# An antibody Fv against a bacterial DUF2188 domain

The Fv covered a set of β-strands and their adjoining loops on a bacterial DUF2188 domain-containing protein, a surface of exposed aliphatic side chains bordered by charged ones.

Target sequence: MTKKDYHVVPQGESWAVKREGAVRASSLHSTQKDAIDAGKQLAQTNRTELVIHSPNGLIRDSDSYGNDPNPPKDKKH

Starting Fv: VH: QITLKESGPTLVKPTQTLTLTCTVSGFSLTSHSVNWIRQPPGKALEWLGVIDYKGETDYNAAFMSRLTITKDNSKNQVVLTMNNMDPVDTATYYCARLLLYNGGVRFDYWGQGTLVTVSS VL: DIQMTQSPSSLSASVGDRVTITCKASQDIRKFVAWYQQKPGKAPKLLIYDASRLQTGVPDRFSGSGYGTDFTFTISSLQPEDIATYFCQQLYHNTVTFGQGTKLEIK

Predicted complex (target, then binder):
Amino acid sequence: MTKKDYHVVPQGESWAVKREGAVRASSLHSTQKDAIDAGKQLAQTNRTELVIHSPNGLIRDSDSYGNDPNPPKDKKH
Amino acid sequence: QITLKESGPTLVKPTQTLTLTCTVSGFSLTSHSVNWIRQPPGKALEWLGVIDYKGETDYNAAFMSRLTITKDNSKNQVVLTMNNMDPVDTATYYCARLLLYNGGVRFDYWGQGTLVTVSS
Amino acid sequence: DIQMTQSPSSLSASVGDRVTITCKASQDIRKFVAWYQQKPGKAPKLLIYDASRLQTGVPDRFSGSGYGTDFTFTISSLQPEDIATYFCQQLYHNTVTFGQGTKLEIK
Repeated sequence: MTKKDYHVVPQGESWAVKREGAVRASSLHSTQKDAIDAGKQLAQTNRTELVIHSPNGLIRDSDSYGNDPNPPKDKKH
Repeated sequence: QITLKESGPTLVKPTQTLTLTCTVSGFSLTSHSVNWIRQPPGKALEWLGVIDYKGETDYNAAFMSRLTITKDNSKNQVVLTMNNMDPVDTATYYCARLLLYNGGVRFDYWGQGTLVTVSS
Repeated sequence: DIQMTQSPSSLSASVGDRVTITCKASQDIRKFVAWYQQKPGKAPKLLIYDASRLQTGVPDRFSGSGYGTDFTFTISSLQPEDIATYFCQQLYHNTVTFGQGTKLEIK
């Protein structure tokens, strides 16, 4: 099956964790850090990437969790 | 139908300020970011900057001292202001929508562009 | 700053040929490459994003591949309407940079 990445994107006054192509967010968080932590778990479970956006929508970072059960600590949150 | 359209002067003298307006239809400026991108004749496209749905901006470092991007959500307008124009700034100027949520990040819709010539 | 080096700068091919264009990024940009077609006097048209994903409405003779720094764009069977300039674009680390383009002509 085609792998789908998770994105941490700004949504209103919150940060959404969204699976690629989904209409609805998987979760909403008040901070980007909390969204990244939640998205990290989903990306690890699904062995895919977490794509982190800046507030302007552009891509800030992308980390793979497919083969790394202990991803790097927060580098840019 | 989603559209973007650039409007403003086609001729500007050196040192003058350029003001271009991007008018959008078929989507809300409260839900999507709009970017300005230019293309000098025969050369590569250059990203200028973005204004997001909340009105926050980010600019290409090479242009940031001369650029301001603003918007009016109720008028569906995004405005580019670029100070101290020089003949090397002659280019076709585009506005483009950034799509975030539907299967990847991309510029999915572009305006037709407007050629701005900077000459004496 | 992330540079995109595109090759070749121009290319001449016959209808039905397989055409390949490459871009090299100056640093790792993961999959975050798009490919555009631009005809004279027109705005760019998005063909490929995320290195290999086909934009809606784009014919499947267009394809892309790559990850990291080396990216390839392919037209499997060139058609007369494919005369254009093609260029890559990176979209990573809060930056947007475009390749210089490849002018594609029919022999």

All structures and changes in binding described here were predicted by computation, and none was measured. Numbering runs sequentially along each chain. Antibody residues are marked VH or VL, and unmarked residues belong to the target. Each step was compared with the parent sequence, the best design up to that point.

## The rim and the Val51 patch

Step 1 combined VH Y53V + VL D50P. VH Tyr53 had rested against Pro10 and Gly12, hydrogen-bonding to the Gly12 backbone, while VL Asp50 sat near the like-charged Glu20. The pair was predicted to be tolerated, with no gain, and the parent sequence stayed. Neither new residue held a steady contact. Relief of repulsion may have offset the lost packing, or both positions may have mattered little.

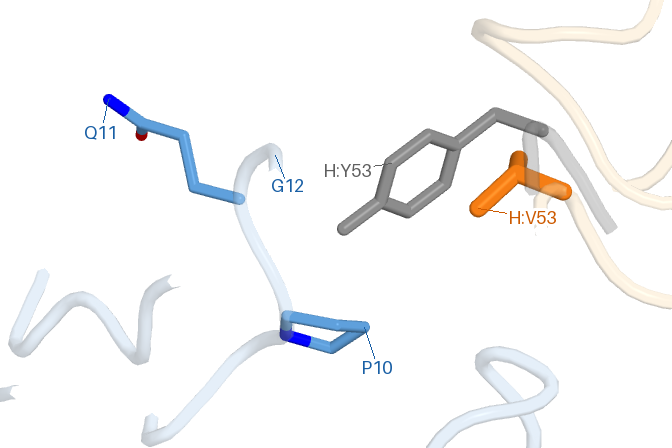
VH Y53V near Pro10, Gln11 and Gly12, with the old side chain gray, the new one orange and target residues blue. Throughout, dashed lines are the polar contacts of just the one model drawn; the text follows the consensus of the predictions, so the two can differ.

Step 2, VL F32H, changed a CDR-L1 ring lying on Val51, Ile59 and Ser62. Predicted binding was essentially unchanged, so the mutation was not kept. Histidine retained all three contacts and added a hydrogen bond to Ser62, which perhaps only repaid the cost of burying a more polar ring.

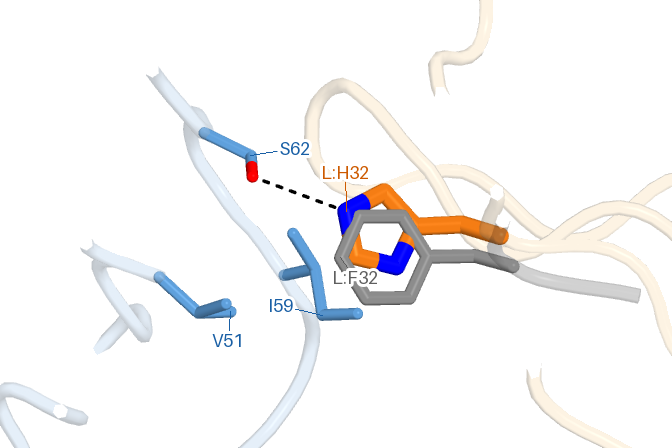
VL F32H against Val51, Ile59 and Ser62.

In step 3, VH D58Y + VL F32W enlarged that same ring and replaced an aspartate hydrogen-bonded to Asn56. This too was predicted to be tolerated, and it was left behind. VH Tyr58 only grazed Asn56 and Leu58, while VL Trp32 kept the phenylalanine's contacts and hydrogen-bonded to Ser62. The patch seemed to accept aromatic rings of several sizes.

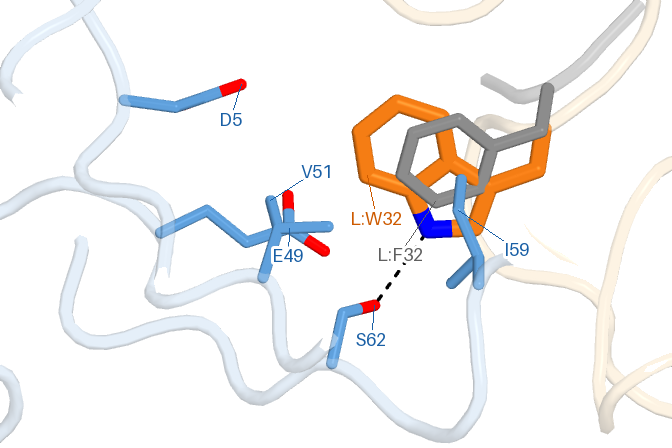
VL F32W among Asp5, Glu49, Val51, Ile59 and Ser62.

## The CDR3 loops

Step 4, VL L91Q + VL V96Y, altered two CDR-L3 residues that lightly brushed Ile59 and Leu58, respectively. It was predicted to be severely damaging and was dropped. The Fv could no longer be placed reliably on the target, so there were no new contacts to interpret. Added polarity or bulk might have disturbed the loop, but neither mutation was tested alone.

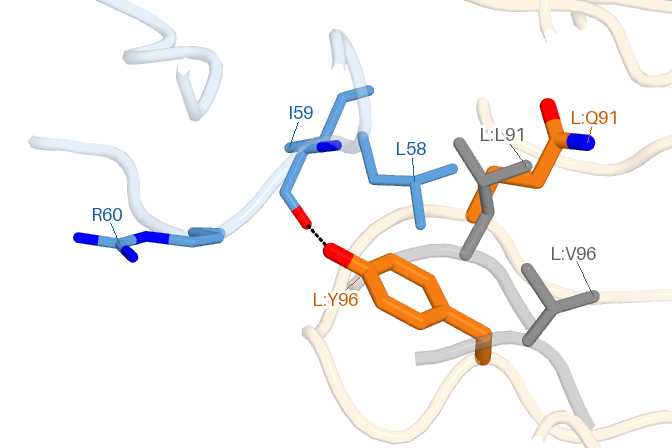
VL L91Q + VL V96Y beside Leu58, Ile59 and Arg60.

Step 5 paired VH G104R + VL L91T. The CDR-H3 glycine had no stable contact, and the leucine had only its light touch on Ile59. The combination was predicted to be advantageous and became the parent sequence. VH Arg104 lay against Glu20 and formed a salt bridge with it, while VL Thr91 skimmed Leu58 and Ile59.

Other CDR-H3 contacts shifted too. VH Asn102 gained a backbone hydrogen bond with Gly21, VH Leu100 traded Gly57 for Val9, and VH Tyr101 left Val9 and Lys18. A closer fit to the Glu20 loop was a plausible cause, although the two mutations' shares could not be separated.

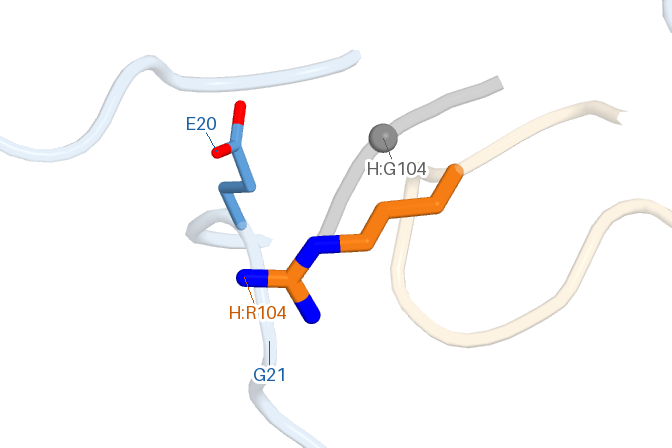
VH G104R next to Glu20 and Gly21.

Step 6 was VL H93K. The histidine had paired backbone to backbone with Ile59 and hydrogen-bonded to the Arg60 main chain. Lysine was predicted to be advantageous and was carried forward. It preserved the Ile59 pairing and formed a salt bridge with Asp61. That charge pair may have helped, but so may the contacts gained elsewhere: VH Ser33 against Asn56, VH Leu100 against His53, and a salt bridge from VL Arg53 to Glu20.

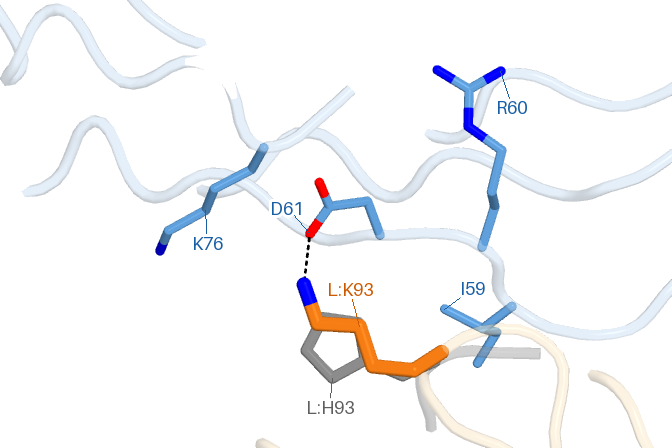
VL H93K with Ile59, Arg60, Asp61 and Lys76.

Step 7 introduced VH Y101E + VL T91L. By now VH Tyr101 had no lasting contact, and VL Thr91 was modelled against Leu58 with a backbone hydrogen bond to Ile59. Predicted to be advantageous, both mutations entered the parent sequence. The restored VL Leu91 leaned on Ile59, whereas VH Glu101 found no steady partner. VH Asn102 picked up Ala22 and VL Asn94 picked up Arg60, but VH Arg104 lost its salt bridge and VH Asp58 its bond to Asn56. These exchanges did not clearly explain the gain.

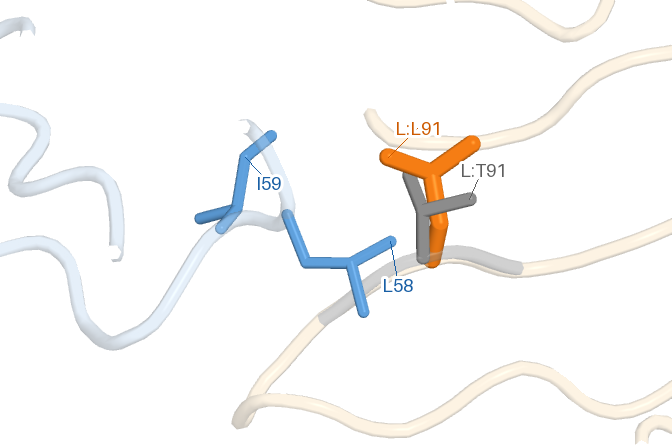
VL T91L beside Leu58 and Ile59.

Step 8, VH L100K, replaced a leucine nestled against Val9, Pro10 and His53. This single mutation was predicted to be highly damaging and was rejected. Lysine touched His53 and Gly57 but gave up Val9 and Pro10, and VH Leu98 lost Leu58. The largely nonpolar patch probably offered little compensation for stripping water from a charged amine.

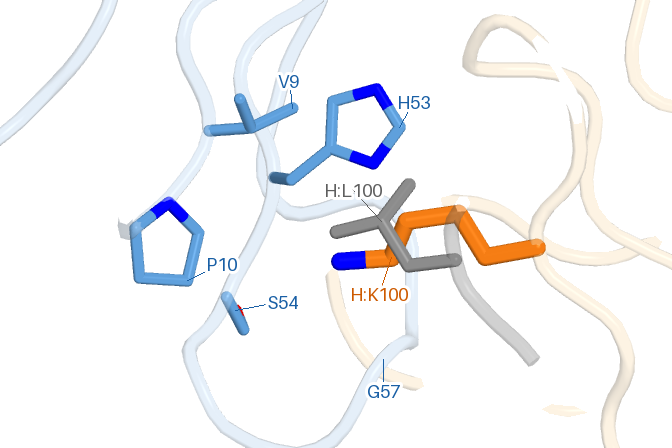
VH L100K among Val9, Pro10, His53, Ser54 and Gly57.

## Along the stretch from Asn56 to Ser62

Step 9 tried VH V50Q + VL Y92L. The valine had touched Asn56, and the tyrosine had spanned Ile59, Asp61 and Ser62, with a hydrogen bond to the Ser62 backbone. The parent sequence stood, as the pair was predicted to be severely damaging. VH Gln50 contacted Asn56 and Leu58, but VL Leu92 reached only Ile59. VH Ser33 also lost its hold on Asn56, and VL Lys93 its salt bridge. Losses at either end of the stretch could have been responsible.

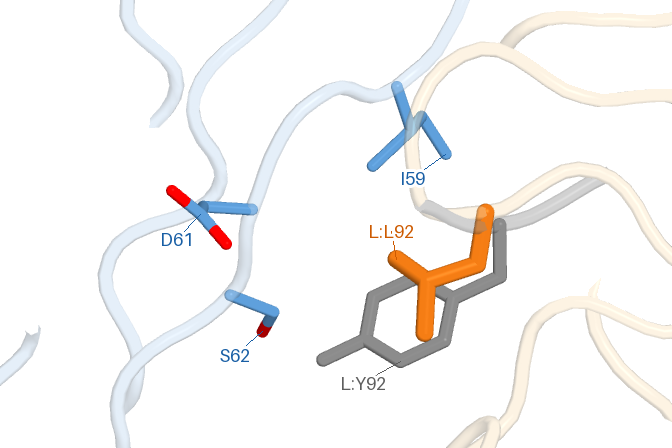
VL Y92L alongside Ile59, Asp61 and Ser62.

In step 10, VH L98Y + VH R104S changed a leucine lying on Gly57 and Leu58 and an arginine that touched Glu20 close to the like-charged Lys4. The result was predicted to be damaging and was not retained. VH Tyr98 kept both contacts and added a hydrogen bond to the Gly57 backbone, while VH Ser104 made no stable contact. VH Val105 lost His53, and VL Leu91 lost Ile59. Crowding by the ring or removal of the arginine's packing might account for the cost.

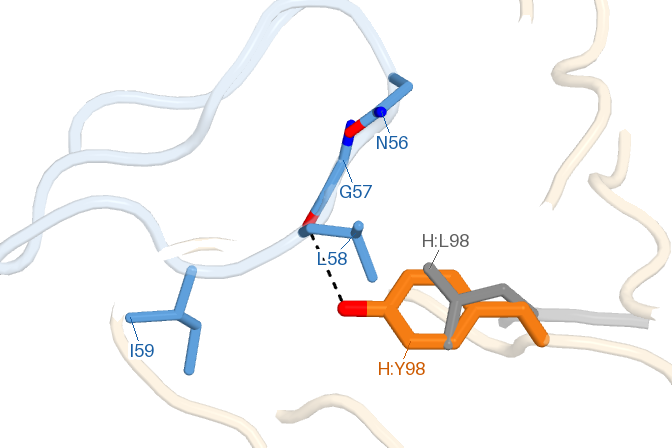
VH L98Y by Asn56, Gly57, Leu58 and Ile59.

Step 11 was VH S33L + VH N102M. The CDR-H1 serine had touched Asn56 and hydrogen-bonded to its backbone. The asparagine had lain along Gly21, Ala22 and Val23, sharing a backbone bond with Gly21. Together the mutations were predicted to be strongly damaging, and both were discarded. VH Leu33 still touched Asn56 but lacked the hydrogen bond, and VH Met102 retained only the Gly21 interactions. Either loss could have mattered.

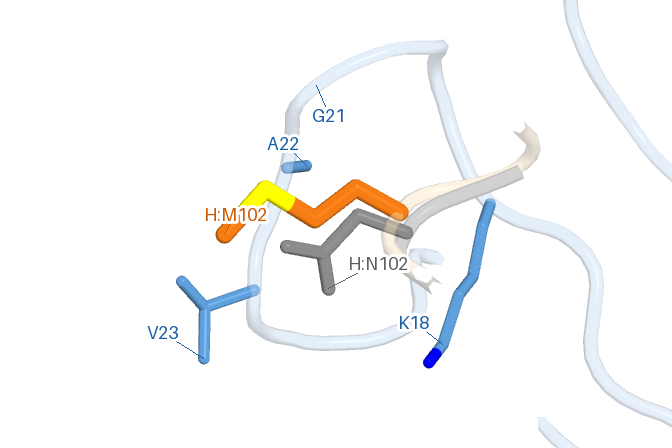
VH N102M near Lys18, Gly21, Ala22 and Val23.

Step 12, VH Y53S + VL K93R, replaced the tyrosine bonded to the Gly12 backbone and the lysine that engaged Ile59 and Asp61. It was predicted to be tolerated but did not displace the parent sequence. VH Ser53 had no steady contact, and VL Arg93 kept only the backbone pairing with Ile59. As in step 1, the tyrosine looked dispensable, and the Asp61 salt bridge did not appear essential either.

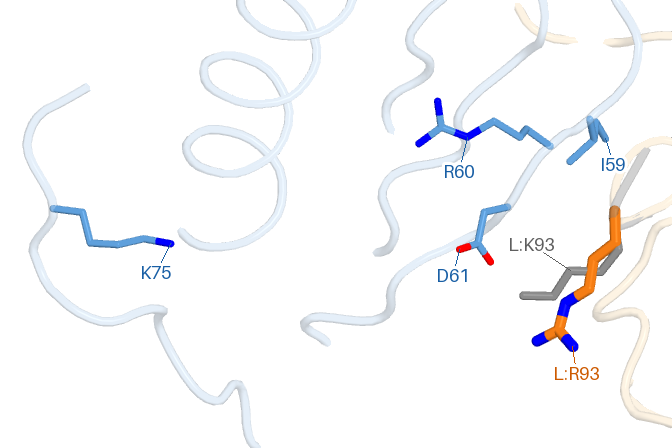
VL K93R with Ile59, Arg60, Asp61 and Lys75.

Step 13 made VL Y92R alone, at the ring covering Ile59, Asp61 and Ser62. Arginine was predicted to be severely damaging, so tyrosine remained. The new side chain hydrogen-bonded to Ser62 but supplied none of the packing, and the links from VL Arg30 to Ser62, VL Lys93 to Asp61 and VL Asn94 to Arg60 disappeared. Consistent with step 9, a broad ring seemed necessary to seat VL on this strand.

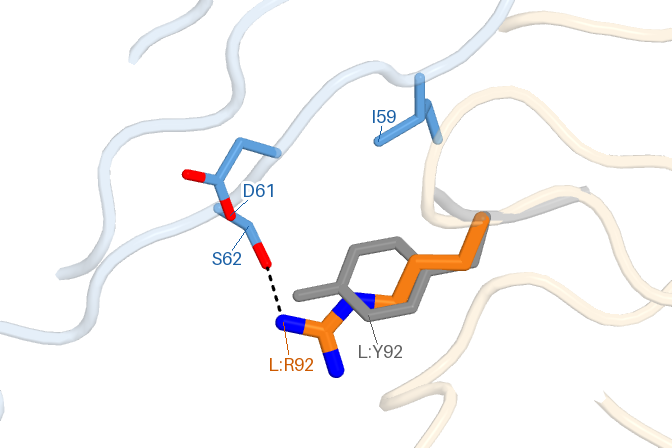
VL Y92R alongside Ile59, Asp61 and Ser62.

Step 14, VH S33H, revisited the serine that touched Asn56 and bonded to its backbone. The predicted effect was neutral, and the parent sequence was unchanged. Histidine preserved both interactions, and VH Lys54 gained a salt bridge with Glu13. Beside step 11, this suggested that hydrogen bonding mattered more than small size, though the second mutation in that step left room for doubt.

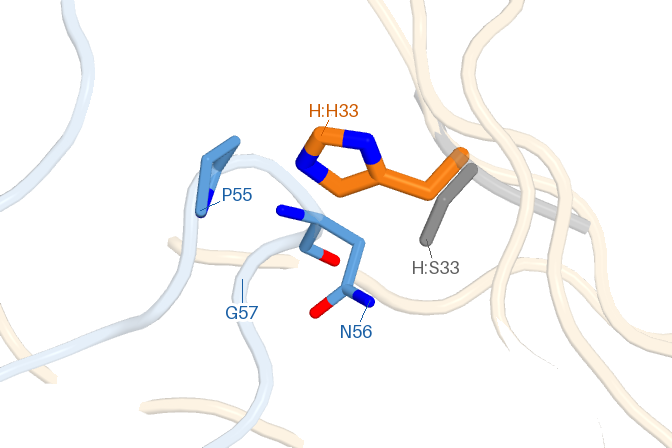
VH S33H next to Pro55, Asn56 and Gly57.

Step 15 combined VH V105I + VL K93H. The valine had rested on His53 and Ile59, and the lysine had its Ile59 pairing and Asp61 salt bridge. The pair was predicted to be tolerated, without benefit, and was not adopted. VH Ile105 contacted Leu58 and Ile59, while VL His93 kept the pairing and exchanged the salt bridge for a bond to the Arg60 backbone. Undoing step 6 may have been offset by the isoleucine or by the returning salt bridge between VH Arg104 and Glu20.

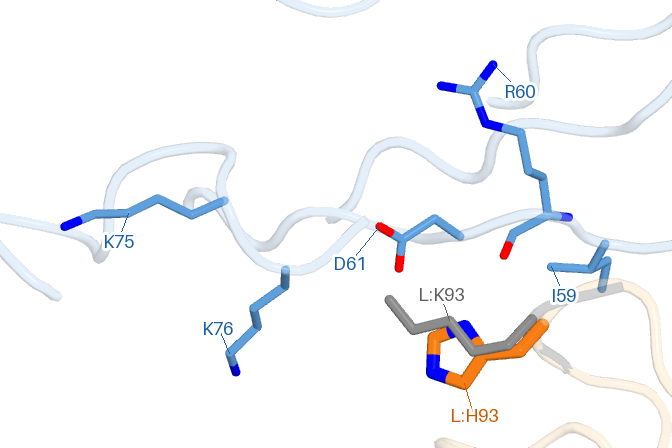
VL K93H with Ile59, Arg60, Asp61, Lys75 and Lys76.

## The interface as a whole

The best design was the parent sequence from step 7, predicted to bind far better than the start. It carried VH Y101E + VH G104R + VL H93K, with VL position 91 back at leucine, and its interface was modelled with confidence.

Final Fv: VH: QITLKESGPTLVKPTQTLTLTCTVSGFSLTSHSVNWIRQPPGKALEWLGVIDYKGETDYNAAFMSRLTITKDNSKNQVVLTMNNMDPVDTATYYCARLLLENGRVRFDYWGQGTLVTVSS VL: DIQMTQSPSSLSASVGDRVTITCKASQDIRKFVAWYQQKPGKAPKLLIYDASRLQTGVPDRFSGSGYGTDFTFTISSLQPEDIATYFCQQLYKNTVTFGQGTKLEIK

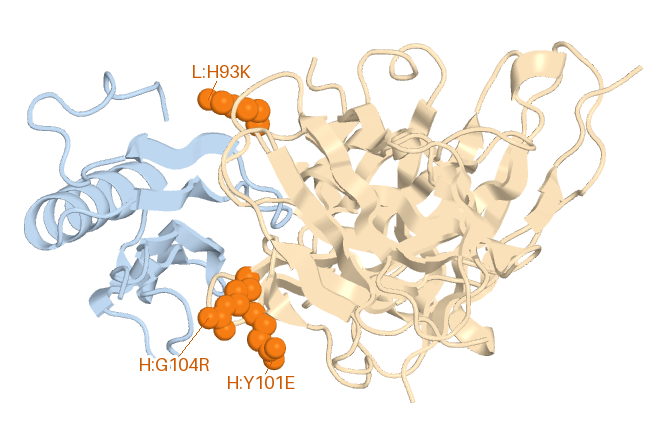
The whole final complex, with the target pale blue, the Fv pale orange and the side chains that differ from the start as orange spheres.

The predictions favored a binder that covered Asn56 through Ser62 while CDR-H3 reached Val9 and the Glu20 loop. The clearest preferences, each supported by a single mutation, were an aromatic ring at VL Tyr92 and a nonpolar side chain at VH Leu100. VL Lys93 and VL Asn94 paired with the Ile59 backbone, and lysine's advantage over histidine appeared to depend on context.

Paired mutations pointed less firmly to arginine at VH 104, asparagine at VH 102, a hydrogen-bonding side chain at VH 33, and aliphatic residues at VH 50, VH 98, VL 91 and VL 96. VL 32 accepted each aromatic ring tried, and VH 53 appeared permissive. The predictions argued against putting positive charge at VH 100 or VL 92, and against combining glutamine at VL 91 with a bulky ring at VL 96. Extra hydrogen bonds alone did not reliably improve predicted binding.